The starting design was an antibody Fv against the LexA repressor DNA-binding domain-containing protein from a Bacillota bacterium. Every structure here was computed, and the verdicts come from predictions about the interface rather than measured affinities.

Target: MITQIQVKILKTIKTYIEKKGYSPSLDELKKEIPLKSKEDLNGQMKSLEKLGCIKKQQSLARSIIITDQGKSLLKLLSN

Starting Fv: VH: QVQLVQSGAEVRKPGASTKVSCKASGYTFTSHYMHWVRQAPGQGLEWMGIINPGDGDTTYAQKLQGRVTMTRDTSTSTVYMELSSLRSEDTAVYYCARQNRGRGVIPGAMDYWGQGTLVTVSS VL: QSVLTQPSSVSGTPGQRVTISCSGSSSITFDFLANWYQQLPGTAPKLLIYGNNKRPSGVPDRFSGSKSGTSASLAISGLQSEDEADYYCAAVDGSSSGLVFGGGTKLTVL

Structure prediction before any mutation:
Amino acid sequence: MITQIQVKILKTIKTYIEKKGYSPSLDELKKEIPLKSKEDLNGQMKSLEKLGCIKKQQSLARSIIITDQGKSLLKLLSN
Amino acid sequence: QVQLVQSGAEVRKPGASTKVSCKASGYTFTSHYMHWVRQAPGQGLEWMGIINPGDGDTTYAQKLQGRVTMTRDTSTSTVYMELSSLRSEDTAVYYCARQNRGRGVIPGAMDYWGQGTLVTVSS
Amino acid sequence: QSVLTQPSSVSGTPGQRVTISCSGSSSITFDFLANWYQQLPGTAPKLLIYGNNKRPSGVPDRFSGSKSGTSASLAISGLQSEDEADYYCAAVDGSSSGLVFGGGTKLTVL
Repeated sequence: MITQIQVKILKTIKTYIEKKGYSPSLDELKKEIPLKSKEDLNGQMKSLEKLGCIKKQQSLARSIIITDQGKSLLKLLSN
Repeated sequence: QVQLVQSGAEVRKPGASTKVSCKASGYTFTSHYMHWVRQAPGQGLEWMGIINPGDGDTTYAQKLQGRVTMTRDTSTSTVYMELSSLRSEDTAVYYCARQNRGRGVIPGAMDYWGQGTLVTVSS
Repeated sequence: QSVLTQPSSVSGTPGQRVTISCSGSSSITFDFLANWYQQLPGTAPKLLIYGNNKRPSGVPDRFSGSKSGTSASLAISGLQSEDEADYYCAAVDGSSSGLVFGGGTKLTVL
């Protein structure tokens, strides 16, 4: 089950990539997402990866990719 | 007034293809996603897929992947749904339906529907 | 079986309140946010409720929606003969990344 905060994270990543042409850093995501810590953000990111909505490399900055499943899910939400 | 007007009823043989059109008016065509939903006689609603008319991006129901294609023509404000390799169980009324625009994170809802197009597949 | 489960039929008499349930499996997203559609005989579906409990303009306030746990409910108060129709819930299925409808509920006004 995906949560509202997880969808906000997905939308934020998508908007950033569309505007910039590359992945946001975790620090940049943290500024836009109402979570108390980067650990909380990392936990949500791991859940999104387990749901198949994103991929990332653990030790590589700016490595977030939204999967086709993540993009399809975002289409079915409010636009 | 928002209006979705679909093409007329069709009769097809098994193995053929059908292409149903849905012309939108009364709003900015590219600002709302469009769904296709079908309903076999006496049965419930079945979601077929969604198209972004702005860029043509699509997502299809898993059961129909490989047989369905959705396209649009922005110059005529028209979306199309094509279903190939028709079978008798594809006999249904086919609807286009506009996704509402909402703020926040909620499931998109189909706020305006076309009148429906009956496609009959018979030998 | 359907990812969204509805009773096949519900009945009531004029003036009564009836409810129609919609139960989601674990793959349904957004803490089970549902939309509801009414289909009168021979017509296209019409949006009644979106986001569990929001009513579009033009839908009478005797139609209401709610959720409890993994279920959503449509309630119709002050039941009228013209409410006789099929009712569908819909939600996003996170496992297929698609939209799903419930099987539909036929409401009969006695």

H: and L: mark the antibody's heavy and light chains, and unprefixed residues belong to the target. Numbering runs sequentially along each chain rather than following an antibody scheme.

The Fv sat across the target's two ends. At the C-terminal helix, H:Y33 and H:I50 lay against K75, H:D57 formed a salt bridge with it, and H:T59 hydrogen-bonded to S72 and K75. H:W47, H:I50 and L:V92 surrounded L76. CDR-H3 followed the target's backbone toward N79, while CDR-L1 covered I2 near the N-terminus and CDR-L3 reached Q69.

### Round 1: H:Y33E, H:T58N, L:L99Q

Taken together, H:Y33E, H:T58N and L:L99Q appeared to disfavor binding in the prediction. H:Y33 had rested against K75, while H:T58 only grazed K75 and L:L99 grazed L76. The variant could not be placed reliably, so its contacts were unknown. Glutamate might seem a natural partner for lysine, but it gives up a ring that can support the lysine's hydrocarbon stem. That was one possible cost among three changes.

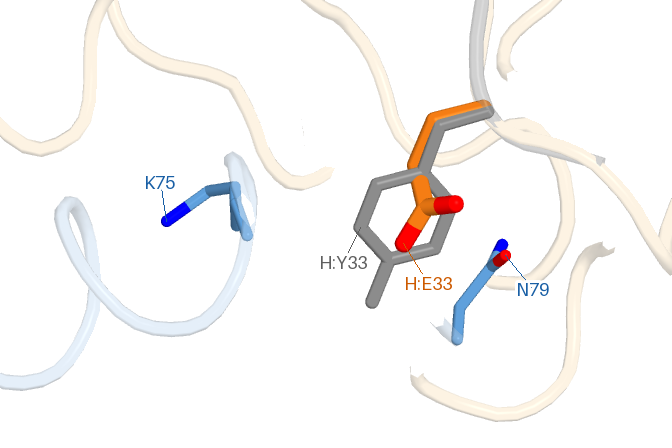
H:Y33E near K75 and N79, overlaid on the earlier pose, with the old side chain gray, the new one orange and target residues blue. Only one of the repeated predictions is pictured each time, with dashes for its possible hydrogen bonds; the text goes by what most predictions agree on, which may be fewer bonds.

### Round 2: H:R101H, L:I28M, L:G98D

By the model's reckoning, the variant with H:R101H, L:I28M and L:G98D was a weaker binder than the current lead, still the starting design. H:R101 in CDR-H3 had lain against N79, and the light-chain residues had brushed M1 and L76, respectively. No dependable pose emerged. Histidine may have been too short to replace arginine, though that mutation was not tested alone.

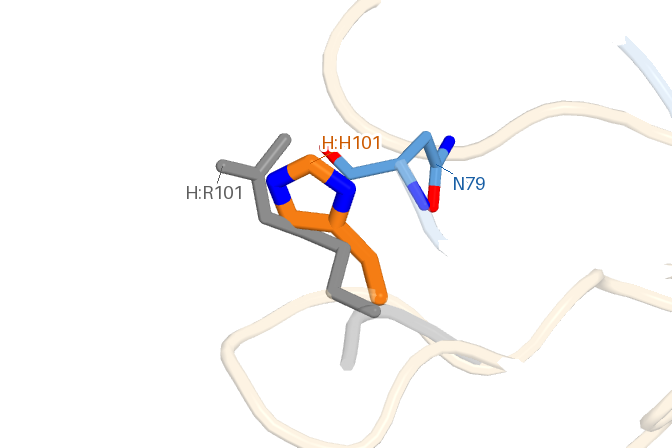
H:R101H beside N79, overlaid on the earlier pose.

### Round 3: H:G108S

H:G108S was predicted to leave the Fv about as able to bind as before, and it was not adopted. This CDR-H3 glycine had made a backbone-to-backbone hydrogen bond with L76. Serine can in principle make the same bond, but the variant's placement was too uncertain to tell whether it did.

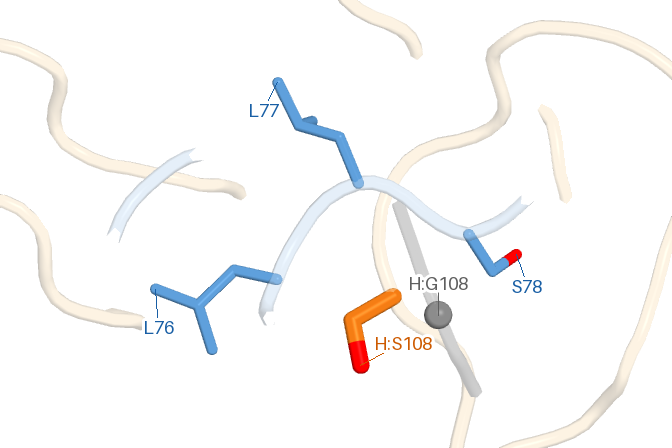
H:G108S with L76, L77 and S78.

### Round 4: H:R101A, L:I28V, L:T29D, L:G98E

The combination of H:R101A, L:I28V, L:T29D and L:G98E was expected to lose affinity. Previously H:R101 had touched N79 and L:T29 had touched I2, with L:I28 and L:G98 at the fringes of M1 and L76. The model found no convincing arrangement for the variant. Both sets that shortened H:R101 had now fared worse, but both also changed L:I28 and L:G98, so the cause remained open.

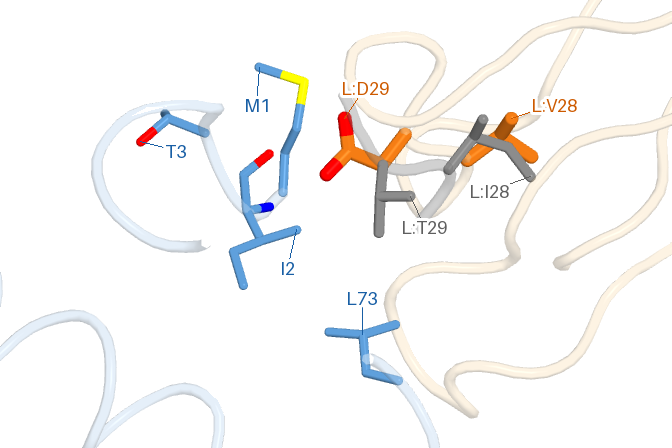
L:T29D and L:I28V near M1, I2, T3 and L73, overlaid on the earlier pose.

### Round 5: H:D57E, H:G108D

H:D57E with H:G108D seemed to diminish predicted affinity. The original residues had supplied the salt bridge to K75 and the backbone bond to L76, and neither could be assessed without a trustworthy new pose. Glutamate kept the charge but may have altered the bridge's geometry. Alternatively, aspartate at H:108 may have been costly to bury beside a leucine.

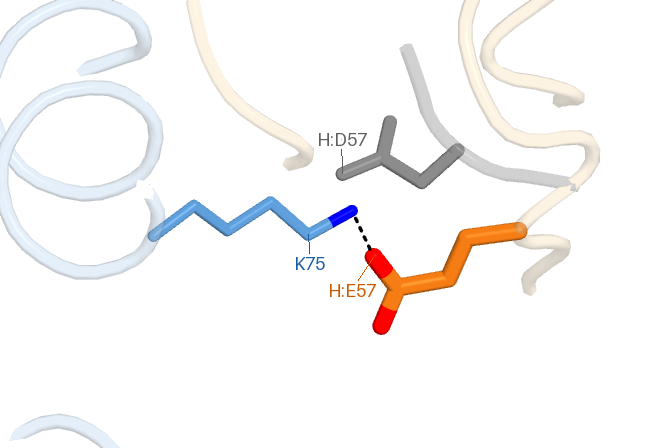
H:D57E beside K75.

### Round 6: L:F32I, L:S97A

As a pair, L:F32I and L:S97A appeared to favor binding in the model, and the variant became the current lead. L:F32 in CDR-L1 had made no consistent contact, whereas isoleucine settled against Q4 and L77. In CDR-L3, L:S97 had hydrogen-bonded to the backbone of Q69, and alanine instead nestled against L73. Both new side chains met target leucines, suggesting that compact nonpolar groups suited this face, although their contributions could not be separated.

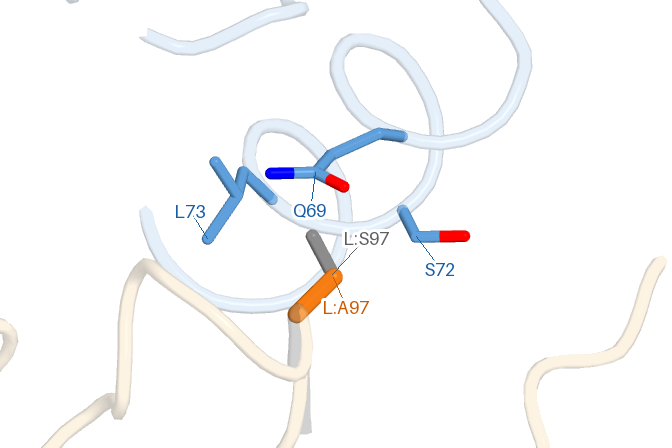
L:S97A with Q69, S72 and L73.

### Round 7: H:Q99V

The model judged H:Q99V a weaker binder than the current lead. The glutamine, at the base of CDR-H3, had hydrogen-bonded to the backbone of K75. The variant had no reliable pose, but valine's side chain cannot make that bond. Since this was the only mutation, the position probably needed reach and a hydrogen-bond donor to meet the carbonyls exposed at the end of the target's helix.

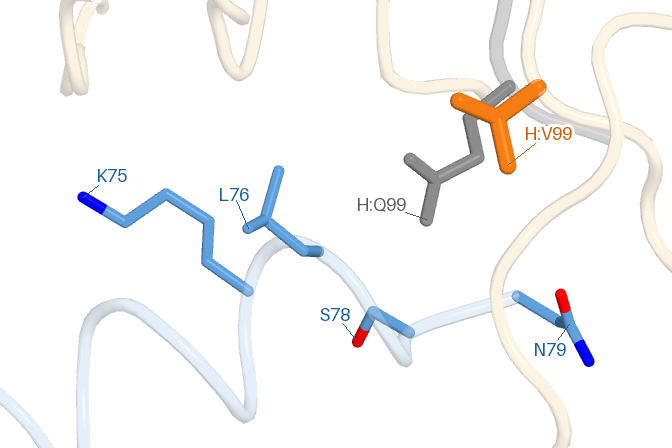
H:Q99V with K75, L76, S78 and N79.

### Round 8: H:H35F, H:G108P, L:D93N, L:G94R

H:H35F, H:G108P, L:D93N and L:G94R together were predicted to leave the Fv far less able to bind. H:G108 and L:G94 had made backbone hydrogen bonds with L76 and Q69, H:H35 had skimmed L76, and L:D93 had no steady partner. The variant's position could not be established. Proline lacks a backbone NH and restricts loop shape, while arginine adds considerable bulk in place of glycine. Either could have disturbed the fit, as could the other two mutations.

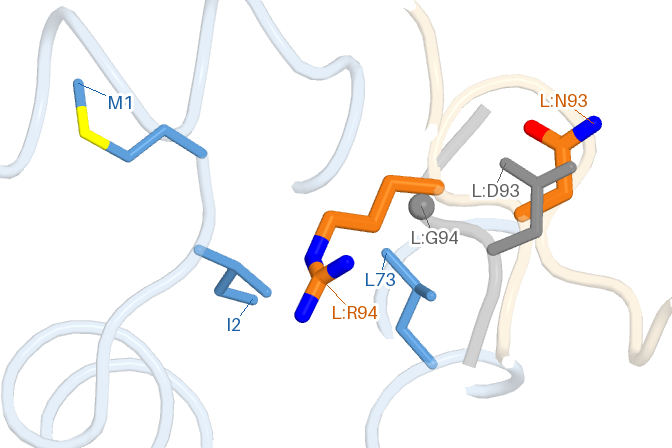
L:G94R and L:D93N near M1, I2 and L73.

### Round 9: H:Q99K, H:I106L, L:T29P, L:G94S

The variant carrying H:Q99K, H:I106L, L:T29P and L:G94S was expected to gain affinity, and it became the current lead. Where H:Q99 had bonded to the backbone of K75, lysine lay along L76 and bonded to the backbone of S78. Unlike valine, it offered a long stem and a donor at the tip, and its positive charge should suit a helix's C-terminal end.

At L:29, contact moved from I2 to M1 with the proline. L:S94 kept the backbone bond to Q69, and H:106, by now only loosely engaged, went from brushing L76, L77 and S78 to brushing L77. The lysine was an appealing explanation, but the gain belonged to the whole set.

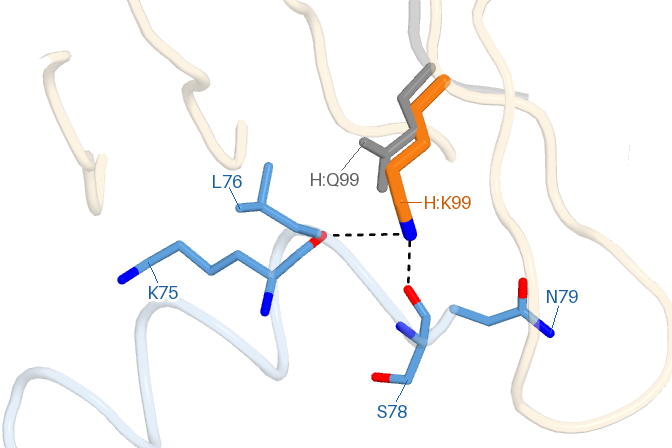
H:Q99K with K75, L76, S78 and N79.

### Round 10: H:N100A, L:V92E, L:S95Q

H:N100A, L:V92E and L:S95Q seemed to diminish predicted affinity sharply. L:V92 had been seated against L76 and L77, while H:N100 and L:S95 made only glancing contact with N79 and Q69. No credible pose was found. The likeliest culprit, by inference, was L:V92E, which would put a carboxylate against two leucines that could not compensate for its lost water.

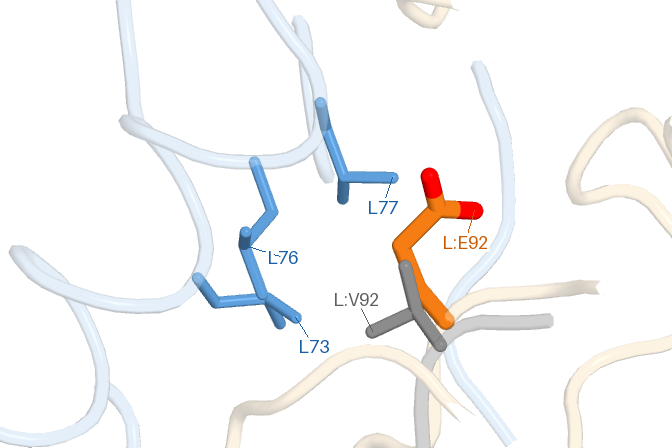
L:V92E with L73, L76 and L77.

### Round 11: L:P29D

Taken on its own, L:P29D appeared binding-neutral in the model, so the proline stayed. Proline had leaned on M1, whereas aspartate just grazed M1 and T3. Meanwhile L:S94 gained a hydrogen bond to the backbone of I2, perhaps offsetting the looser contact. This tolerance also cautioned against blaming L:T29D for round 4.

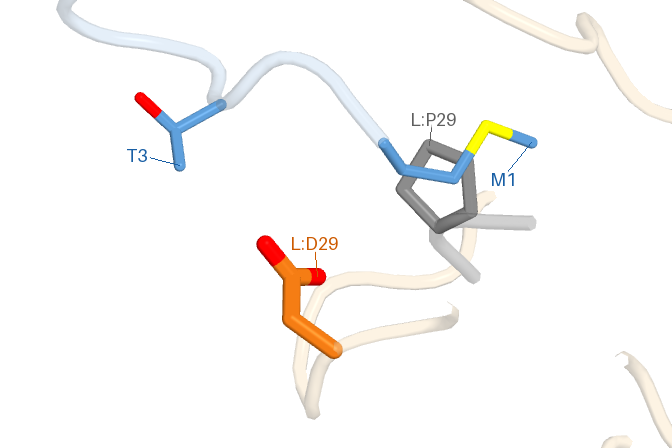
L:P29D near M1 and T3, with the old binder overlaid on the new pose.

### Round 12: H:G108S

By the model's reckoning, H:G108S made a stronger binder than the current lead, and it was carried forward. The glycine now only skimmed L76. Serine lightly touched both L76 and L77, and H:R101 gained contact with N79. These small changes did not fully explain the result, though serine may have steadied the loop. The same mutation had been neutral in round 3, so its value apparently depended on the mutations adopted since.

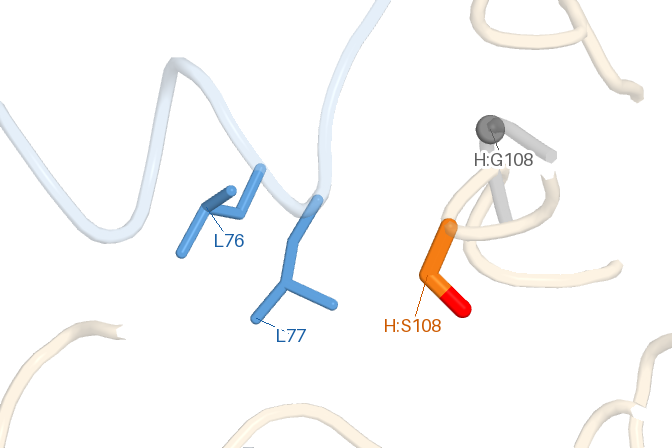
H:G108S with L76 and L77.

### Round 13: H:D57H, H:P107Q, L:S95N

H:D57H, H:P107Q and L:S95N were predicted to leave the Fv less able to bind. Histidine at H:57 hydrogen-bonded to K75 but lost aspartate's salt bridge and close fit. H:107 traded proline's packing against L77 and S78 for a backbone bond to L77, and L:95 still only brushed Q69. Hydrogen bonds from H:T59 to K75 and from the H:G102 backbone to N79 also disappeared. The new bonds apparently did not repay those losses.

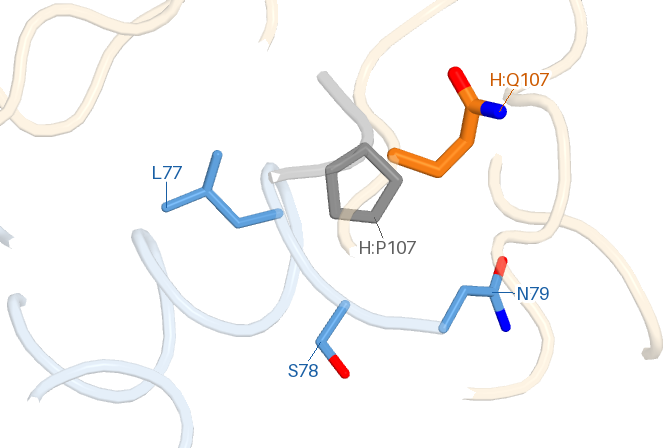
H:P107Q with L77, S78 and N79.

### Round 14: H:G102P, L:S95K, L:G98E

With H:G102P, L:S95K and L:G98E, the Fv was expected to gain affinity, and this became the current lead. H:P102 retained glycine's backbone bond to N79 and may have stiffened CDR-H3 in a useful shape. L:95 went from grazing Q69 to bonding with it through the backbone, so lysine's charge was not clearly involved. L:98 stayed at the edge of L76, and L:A97 lost a contact with Q69. L:G98E had also been in the unsuccessful round 4 set, showing how little a group's result says about each member.

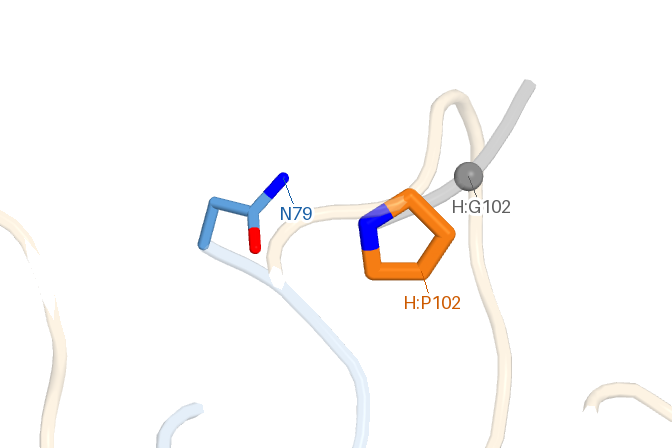
H:G102P beside N79.

### Round 15: L:F30L

L:F30L seemed to diminish predicted affinity. By this stage the CDR-L1 phenylalanine merely brushed M1, and leucine made no lasting contact. So small a change hardly explained the result. The ring may have been supporting the shape of its own loop.

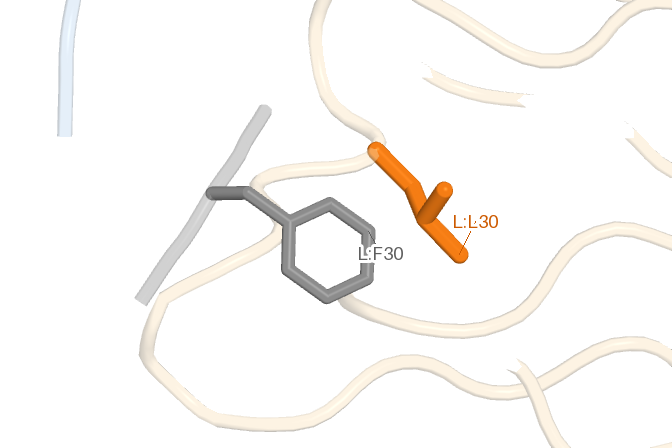
L:F30L, with the old binder overlaid on the new pose and no target residue close enough to draw.

### Round 16: L:S26P, L:L33G, L:E98A

Taken together, L:S26P, L:L33G and L:E98A appeared to favor binding in the prediction, and all three were kept. L:26 gained a light touch on M1, L:33 lost one on Q4, and L:98 remained marginal to L76. The clearer changes were nearby: L:P29 gained contact with I2, and L:I32 with T3 and Q4, although H:I50 lost its contact with K75. Adding a proline and removing a bulky side chain may have let CDR-L1 settle closer to the target's N-terminus.

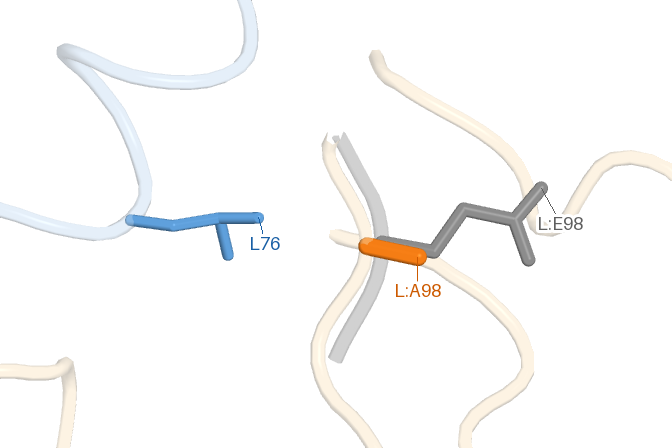
L:E98A beside L76.

### The final design

The round 16 variant was the best overall, with a confidently modelled interface and much better predicted binding than the start. It carried H:Q99K, H:G102P, H:I106L and H:G108S, along with L:S26P, L:T29P, L:F32I, L:L33G, L:G94S, L:S95K, L:S97A and L:G98A.

Final Fv: VH: QVQLVQSGAEVRKPGASTKVSCKASGYTFTSHYMHWVRQAPGQGLEWMGIINPGDGDTTYAQKLQGRVTMTRDTSTSTVYMELSSLRSEDTAVYYCARKNRPRGVLPSAMDYWGQGTLVTVSS VL: QSVLTQPSSVSGTPGQRVTISCSGSPSIPFDIGANWYQQLPGTAPKLLIYGNNKRPSGVPDRFSGSKSGTSASLAISGLQSEDEADYYCAAVDSKSAALVFGGGTKLTVL

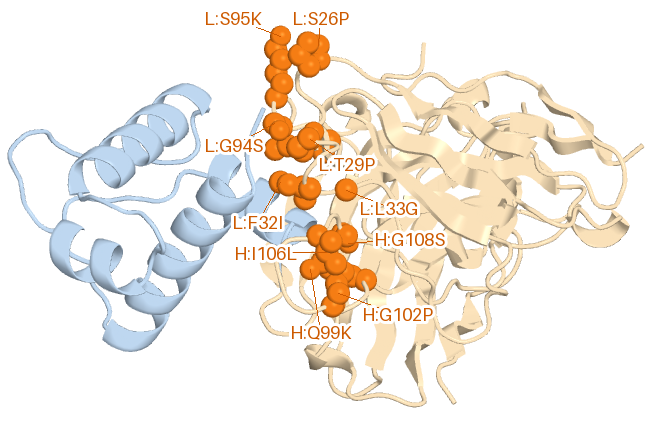
The whole final complex, with the target pale blue, the binder pale orange and side chains that differ from the start as orange spheres.

### What this target wanted

The predictions favored nonpolar cover for L73, L76 and L77, supplied by H:W47, H:I50, L:I32, L:V92 and L:A97. Around K75, they favored keeping the aromatic H:Y33, the acidic H:D57 and the hydroxyl of H:T59, which also bonded to S72.

The backbone from K75 to S78 suited a long donor side chain at H:99, where lysine finally reached both K75 and S78. H:L106 and the small H:S108 added backbone bonds, with H:R101 and H:P102 meeting N79. At the N-terminus, the preferred design placed compact residues at L:29, L:32 and L:94 against M1 through Q4, with H:V105 covering Q4, V7 and K8. CDR-L3 held Q69 through its backbone.

The clearest things to avoid, each tested alone, were valine at H:99 and leucine in place of L:F30. Mixed sets also argued, less directly, against a charge at L:92, aspartate or proline at H:108, a bulky residue at L:94, and replacing H:Y33, H:D57 or H:R101.